Scientist: What surface of the target are we trying to cover?

Colleague: A patch of helices, strands and loops on carbon monoxide dehydrogenase subunit G from Brevibacterium, where nonpolar side chains mix with polar and charged ones. Structures and outcomes here are all computed, with each change judged from a predicted interface rather than measured.

Scientist: The target sequence is: MKSFTLTGASALSPARLRTGLLDPTTWRGQDGVIESTADDALTVSFPLGTQSVPDSLSRFVPADAVLRMEVHTAAEAPVGSPQTAGLRVTVPGAPVMVRVELIAHPTAPAADPADAAEGVGSTLRAHTEIESSVPLFGPVVESALEPVVRSQLTEKFDELADLG

Our starting minibinder, of 67 residues, is: RRSRRRNRELLIEAFKKVTKKIKEYFEEDGDVDDEDIEDKILRALYAVYAVEKAVDAIADFFFRGRK

Folding the sequences together gives this model.
């Protein structure tokens, strides 16, 4: 298992981040199919396109291949308190799992109600775990994947900061 | 757009690194000499591609409010 932690910032408050993660429209806009919803959880599947799949991998991609993502959040945190959420990503038939544990801290305590109403943002901490069960080579696969996943998440967190 | 192309290049580099490490494990003359092991590695590399899709989905959630 390989793991790393990233930090970032967002203009979205912890409450807005939670709401967005649990909102089916967030995921349907990316061709996600909602499999289930609950007060603090959502499961979505994304069809995996074969457009960019190298020919050597095409025989391993089922016609209906999907990525499954389970979103779990803590109950809605009080104003001024951190919000936690977890994302678990799997692909049926693939020996890899990715977990992301998010903690969103409000960046401005409500010292001034007018400022709090305009845009409390978040400081984000993401602990990411990559696990592969490939026999003999699980650690090699995990080590090769870690820079890719780290780079992708870092870039996305930087893009979040720019949205603020 | 440009960032997704760069991430695909990193993924291709990951594929090459995994393949190279496997060949080194079986010495320089060895292709992956066990088809079951090769199939598991290729399935793991396919899962790497799928993780990129998951990361893109998370990021696109945060971009929707801007356009």
């Amino acid at each position: 298992m390989k793991s790393f932690t990233l930090t970032g910032a967002s203009a979205l408050s912890p409450a807005r981040l939670r709401t967005g993660l649990l909102d089916p429209t967030t995921w349907r806009g990316q061709d996600g199919v909602i499999e289930s919803t609950a007060d603090d959880a959502l499961t979505v599947s994304f069809p995996l396109g074969t457009q960019s799949v190298p020919d050597s991998l095409s025989r391993f991609v089922p016609a209906d291949a999907v990525l499954r993502m389970e979103v779990h959040t803590a109950a809605e945190a009080p104003v001024g308190s951190p919000q936690t959420a977890g994302l678990r990503v799997t692909v049926p038939g693939a020996p890899v799992m990715v977990r992301v544990e998010l903690i969103a801290h409000p960046t401005a305590p409500a010292a001034d109600p007018a400022d709090a109403a305009e845009g409390v943002g978040s400081t984000l901490r993401a602990h990411t775990e990559i696990e592969s069960s490939v026999p003999l080579f699980g650690p090699v696969v995990e080590s090769a994947l870690e820079p890719v996943v780290r780079s992708q998440l870092t870039e996305k967190f930087d893009e979040l900061a720019d949205l603020g | 757009r440009r960032s997704r192309r760069r991430n695909r290049e990193l993924l291709i580099e990951a594929f090459k690194k995994v393949t190279k490490k496997i060949k080194e494990y079986f010495e320089e003359d060895g292709d992956v000499d066990d088809e079951d092991i090769e199939d598991k590695i290729l399935r793991a590399l396919y899962a790497v591609y799928a993780v990129e899709k998951a990361v893109d989905a998370i990021a696109d959630f945060f971009f929707r409010g801007r356009k």

Each variant is compared with its parent, the best design so far. Does L to M at position 42, in the binder's second helix, improve recognition of the target?

Colleague: No; predicted recognition is about the same. Neither design has a reliable placement on the target, and the start remains the parent.

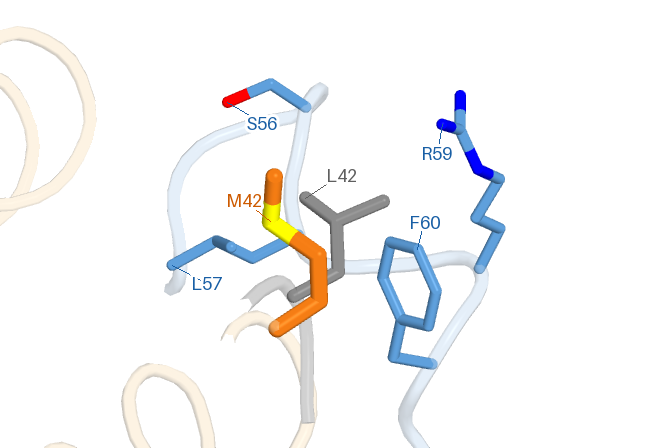
L to M at position 42, with the old side chain gray, the new one orange, and target S56, L57, R59 and F60 blue. Here and below, any dashes link polar atoms that lie close in one sampled model; only those that persist from model to model count as bonds in the text.

Scientist: Which binds more strongly, the parent or a variant with I to H at position 37, V to S at 55 and F to Y at 61?

Colleague: The parent, by prediction. These substitutions in the second and third helices leave the placement uncertain, so contacts cannot explain it.

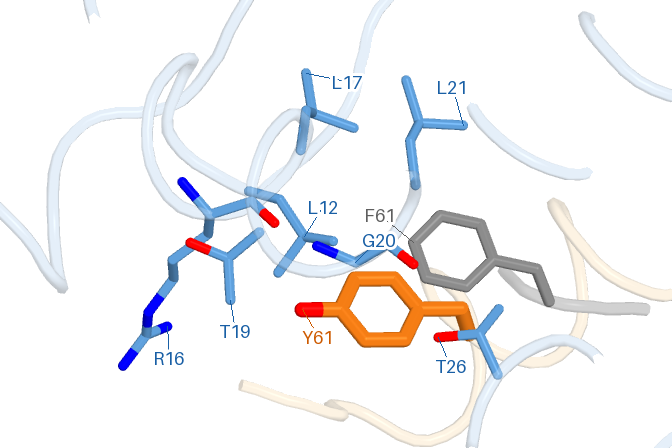
F to Y at position 61, with target L17, L21 and T26.

Scientist: Is it deleterious to combine A to I at position 47, K to Y at 53 and F to M at 62?

Colleague: Yes, it is predicted to be. The same two helices change, again without a trustworthy interface to interpret.

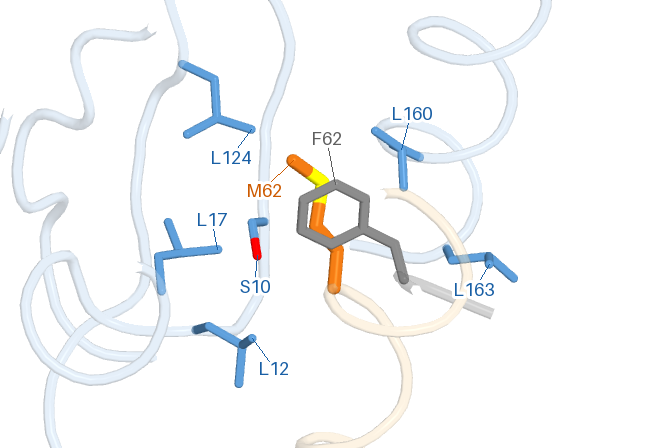
F to M at position 62, with target L12, L124 and L160.

Scientist: Should L to Y at position 11, V to I at 48 and I to N at 58 count as a downgrade?

Colleague: Yes, a computed downgrade. They lie in the first helix, second helix and a loop, respectively, and the docking stays unresolved.

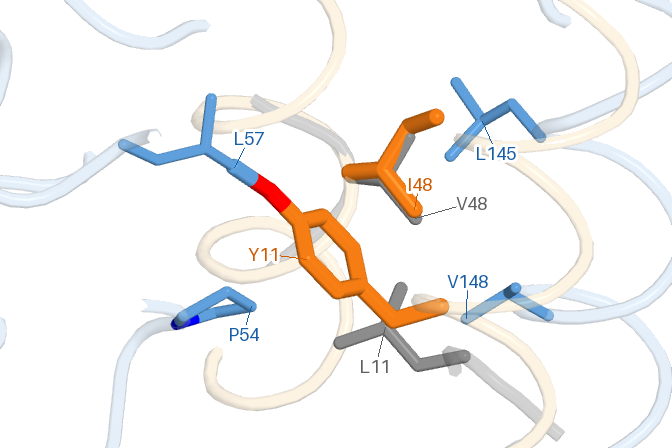
V to I at position 48 and L to Y at 11, with target L57, L145 and V148.

Scientist: Do N to L at position 7, R to I at 43 and A to L at 47 improve recognition?

Colleague: No, predicted recognition worsens. This extra nonpolar bulk on the first two helices still yields no definite binding mode.

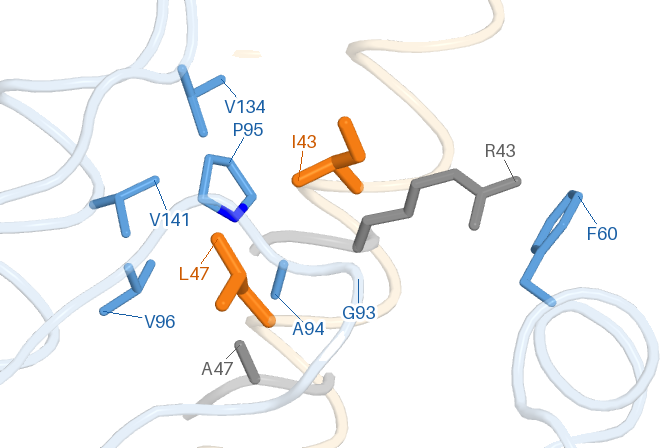
A to L at position 47 and R to I at 43, with target F60, P95 and V134.

Scientist: Rank L to Y at position 42, E to D at 52 and I to V at 58 against the parent.

Colleague: The two look equivalent in the predictions. With these changes to the second helix and loop, placement is still uncertain, and the parent stays.

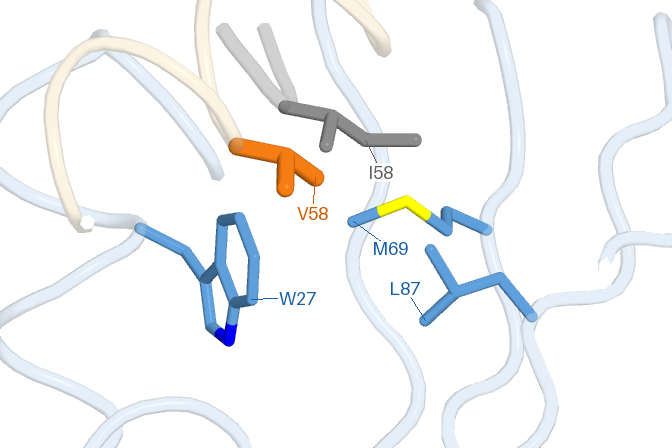
I to V at position 58, with target W27, M69 and L87.

Scientist: Are K to E at position 40, L to H at 42 and A to K at 57 deleterious?

Colleague: No, they are predicted to help, and this becomes the parent. The binder now docks convincingly. On its second helix, H42 packs against target F60 and hydrogen-bonds to that residue's backbone. Binder K57 bonds to the backbone of target Q30 and lies against target F46, while binder E40 only grazes target V134, P135 and F137. The hydrogen bonds may fix the helix in place, but no substitution is tested alone.

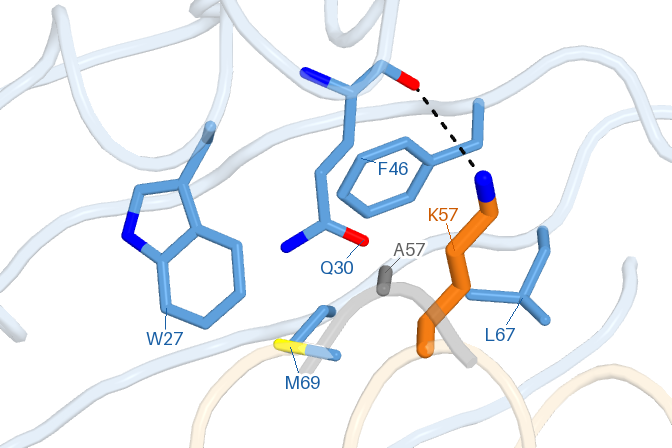
A to K at position 57, with target W27, Q30 and F46.

Scientist: Is the variant with A to L at position 44, A to G at 50 and R to Q at 64 a downgrade?

Colleague: Yes, a predicted downgrade, and the docking becomes uncertain. In the parent, A44 skims target V134 and V141, A50 rests on target V91, and R64 bonds to the backbone of target G29. Leucine might crowd the interface, or glycine loosen the helix.

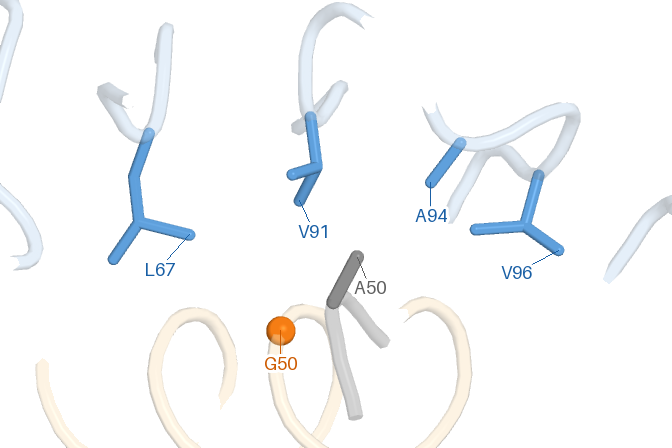
A to G at position 50, with target L67, V91 and A94.

Scientist: Do A to Y at position 47, D to A at 56 and D to V at 60 improve recognition?

Colleague: Yes, predicted recognition improves, and all three carry forward. Binder A47 meets target P95, whereas tyrosine also reaches target A94, V96 and V134. Binder A56 keeps a hydrogen bond to target Q152, using its backbone, and binder V60 settles against target Q30, which the aspartate hardly reaches. Covering more nonpolar surface plausibly helps, though the credit is shared.

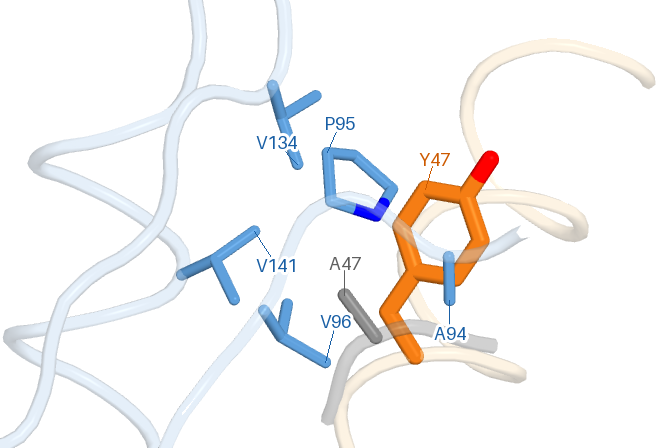
A to Y at position 47, with target A94, P95, V96 and V134.

Scientist: Which is stronger, the parent or a variant with E to R at position 40, Y to F at 47 and A to S at 54?

Colleague: The parent is predicted to bind far more strongly, and the variant cannot be placed reliably. It reverses a charge near target F137, removes the tyrosine's hydroxyl, and puts a polar group where binder A54 meets the nonpolar L67 and V89 of the target. Any could be responsible.

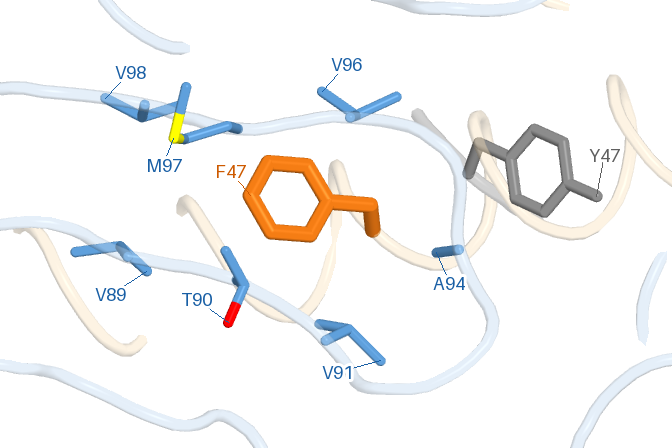
Y to F at position 47, with target V91, A94 and V96.

Scientist: Is K to Y at position 17 deleterious?

Colleague: No, it is advantageous in the model, giving a new parent. In the first helix, the lysine hydrogen-bonds to target S143 and touches target A144. Tyrosine gives up that bond but lies across both residues and target V140, suggesting that a broad ring suits this helical surface.

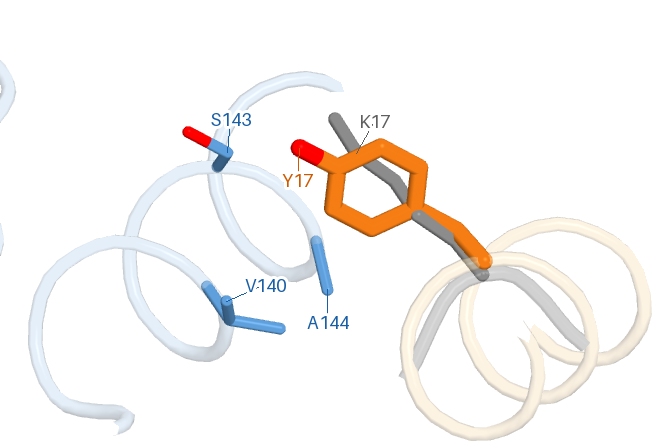
K to Y at position 17, with target V140, S143 and A144.

Scientist: Should we consider Y to A at position 47 a downgrade?

Colleague: Yes, a large predicted one. Tyrosine covers target A94, P95 and V134, while alanine only brushes nearby nonpolar residues. Neighbors on the binder gain contacts, but apparently cannot make up for the missing bulk.

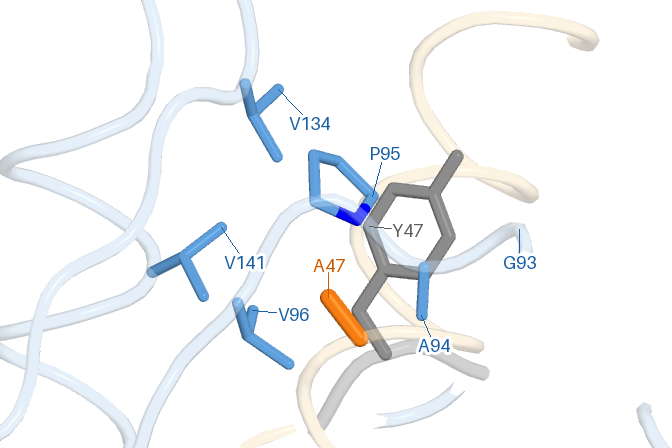
Y to A at position 47, with target A94, P95 and V134.

Scientist: Does Y to S at position 49 improve recognition?

Colleague: No, modelled recognition worsens. This second-helix tyrosine hydrogen-bonds to target S52 and the backbone of target V53, and nestles against target V53, P54 and L57. Serine scarcely reaches that stretch, probably because its hydroxyl sits on too short a side chain.

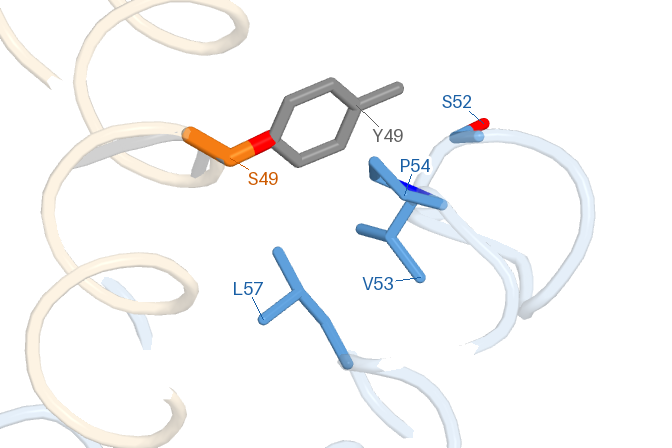
Y to S at position 49, with target S52, V53, P54 and L57.

Scientist: Rank D to R at position 39, F to M at 61 and R to M at 64 against the parent.

Colleague: The parent is expected to bind more strongly. Binder D39 forms a salt bridge with target R59, which arginine replaces with a like charge. Binder M61 retains contact with target L21 and W27, and binder M64 gains target G20 and T26. The lost bridge is therefore a likely cause, though it is not isolated.

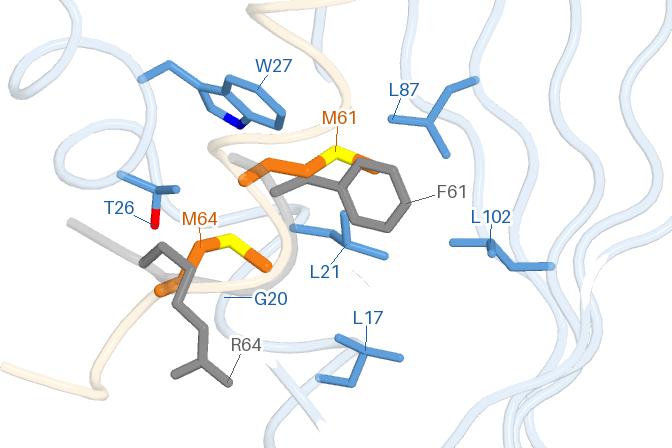
F to M at position 61 and R to M at 64, with target G20, L21, T26 and W27.

Scientist: Are A to L at position 14, E to M at 40 and E to Q at 52 deleterious?

Colleague: Yes, severely so in the prediction, with no dependable docking left. The parent's A14 sits against target A144, where leucine may not fit. The variant also removes negative charges beside target F137 and Q152, so the cause is ambiguous.

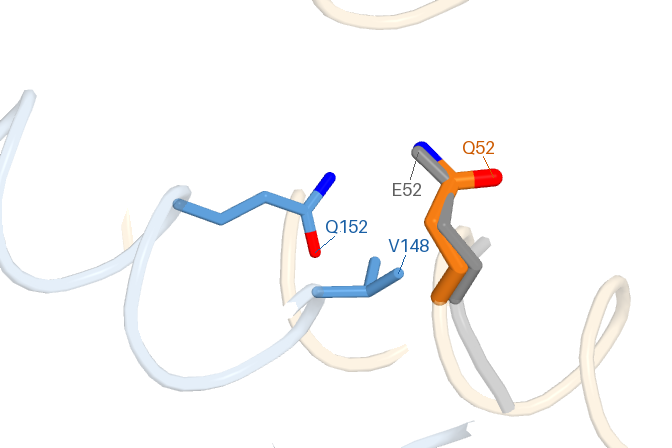
E to Q at position 52, with target V148 and Q152.

Scientist: Would Y to L at position 47, A to Q at 56 and A to D at 59 be a downgrade?

Colleague: No, essentially a lateral move by prediction, so the parent stays. Binder L47 keeps contact with target A94, binder Q56 bonds through its backbone to target Q152, and binder D59 loses alanine's contact with target K156. Leucine may supply enough bulk, or the other changes may compensate.

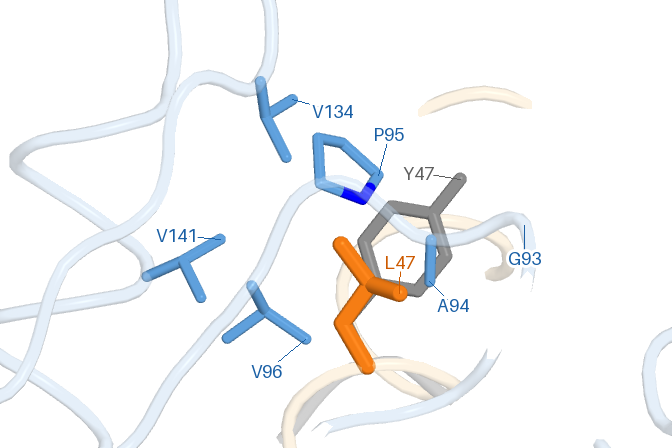
Y to L at position 47, with target A94, P95 and V134.

Scientist: Do E to D at position 52, V to F at 55 and F to M at 61 improve recognition?

Colleague: Yes, computed recognition improves, and all three are kept. Binder F55 retains valine's contacts with target V98, V149, Q152 and L153 and extends to target V89 and V100. Binder D52 preserves the contacts with target V148 and Q152, while binder M61 lets go of target L21 and W27. Better filling between the target's strands and helix is a plausible reason, though the three changes come together.

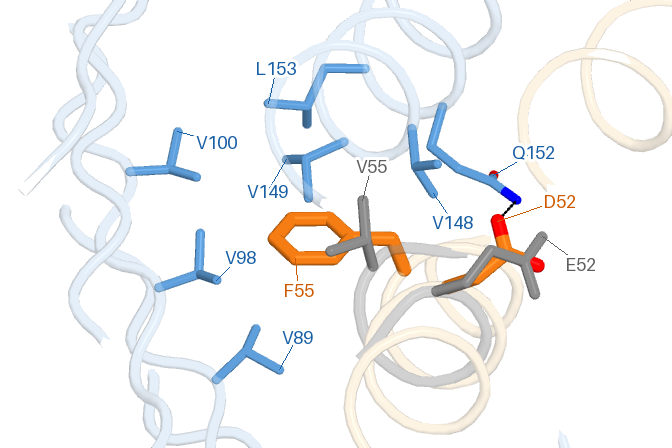
V to F at position 55 and E to D at 52, with target V89, V100, V148 and Q152.

Scientist: Which design is best overall?

Colleague: That last variant, which has a confidently modelled interface and is predicted to be far better than the start: RRSRRRNRELLIEAFKYVTKKIKEYFEEDGDVDDEDIEDEIHRALYYVYAVDKAFAKIAVMFFRGRK

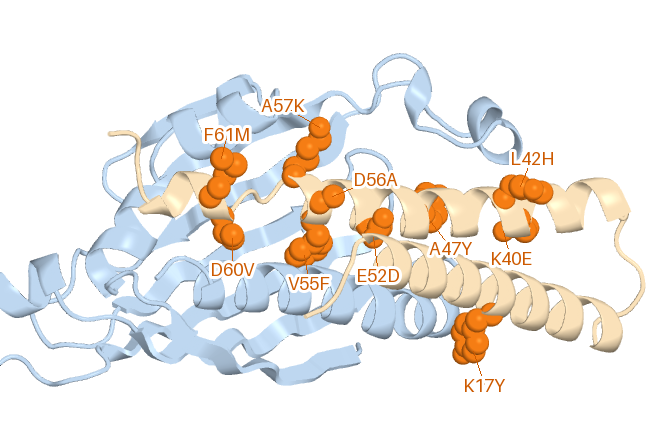
The final complex, with the target pale blue, the binder pale orange and side chains that differ from the start as orange spheres.

Scientist: So what does this target want from a binder?

Colleague: The predictions favor broad nonpolar packing supported by a few polar links. Single substitutions give the clearest evidence: tyrosine at binder position 47 against target A94, P95 and V134, at 49 against target S52 to L57, and at 17 against target V140 to A144. Leucine may also serve at 47.

Less certainly, combined substitutions favor phenylalanine at binder position 55, histidine at 42 and lysine at 57 for bonds to the target backbone, and aspartate at 39 opposite target R59. Avoid small side chains at 47 and 49. Be wary, too, of replacing the binder's alanines at 14, 44, 50 and 54 or removing its negative charges at 40 and 52, since those changes appear in variants that lose their predicted docking.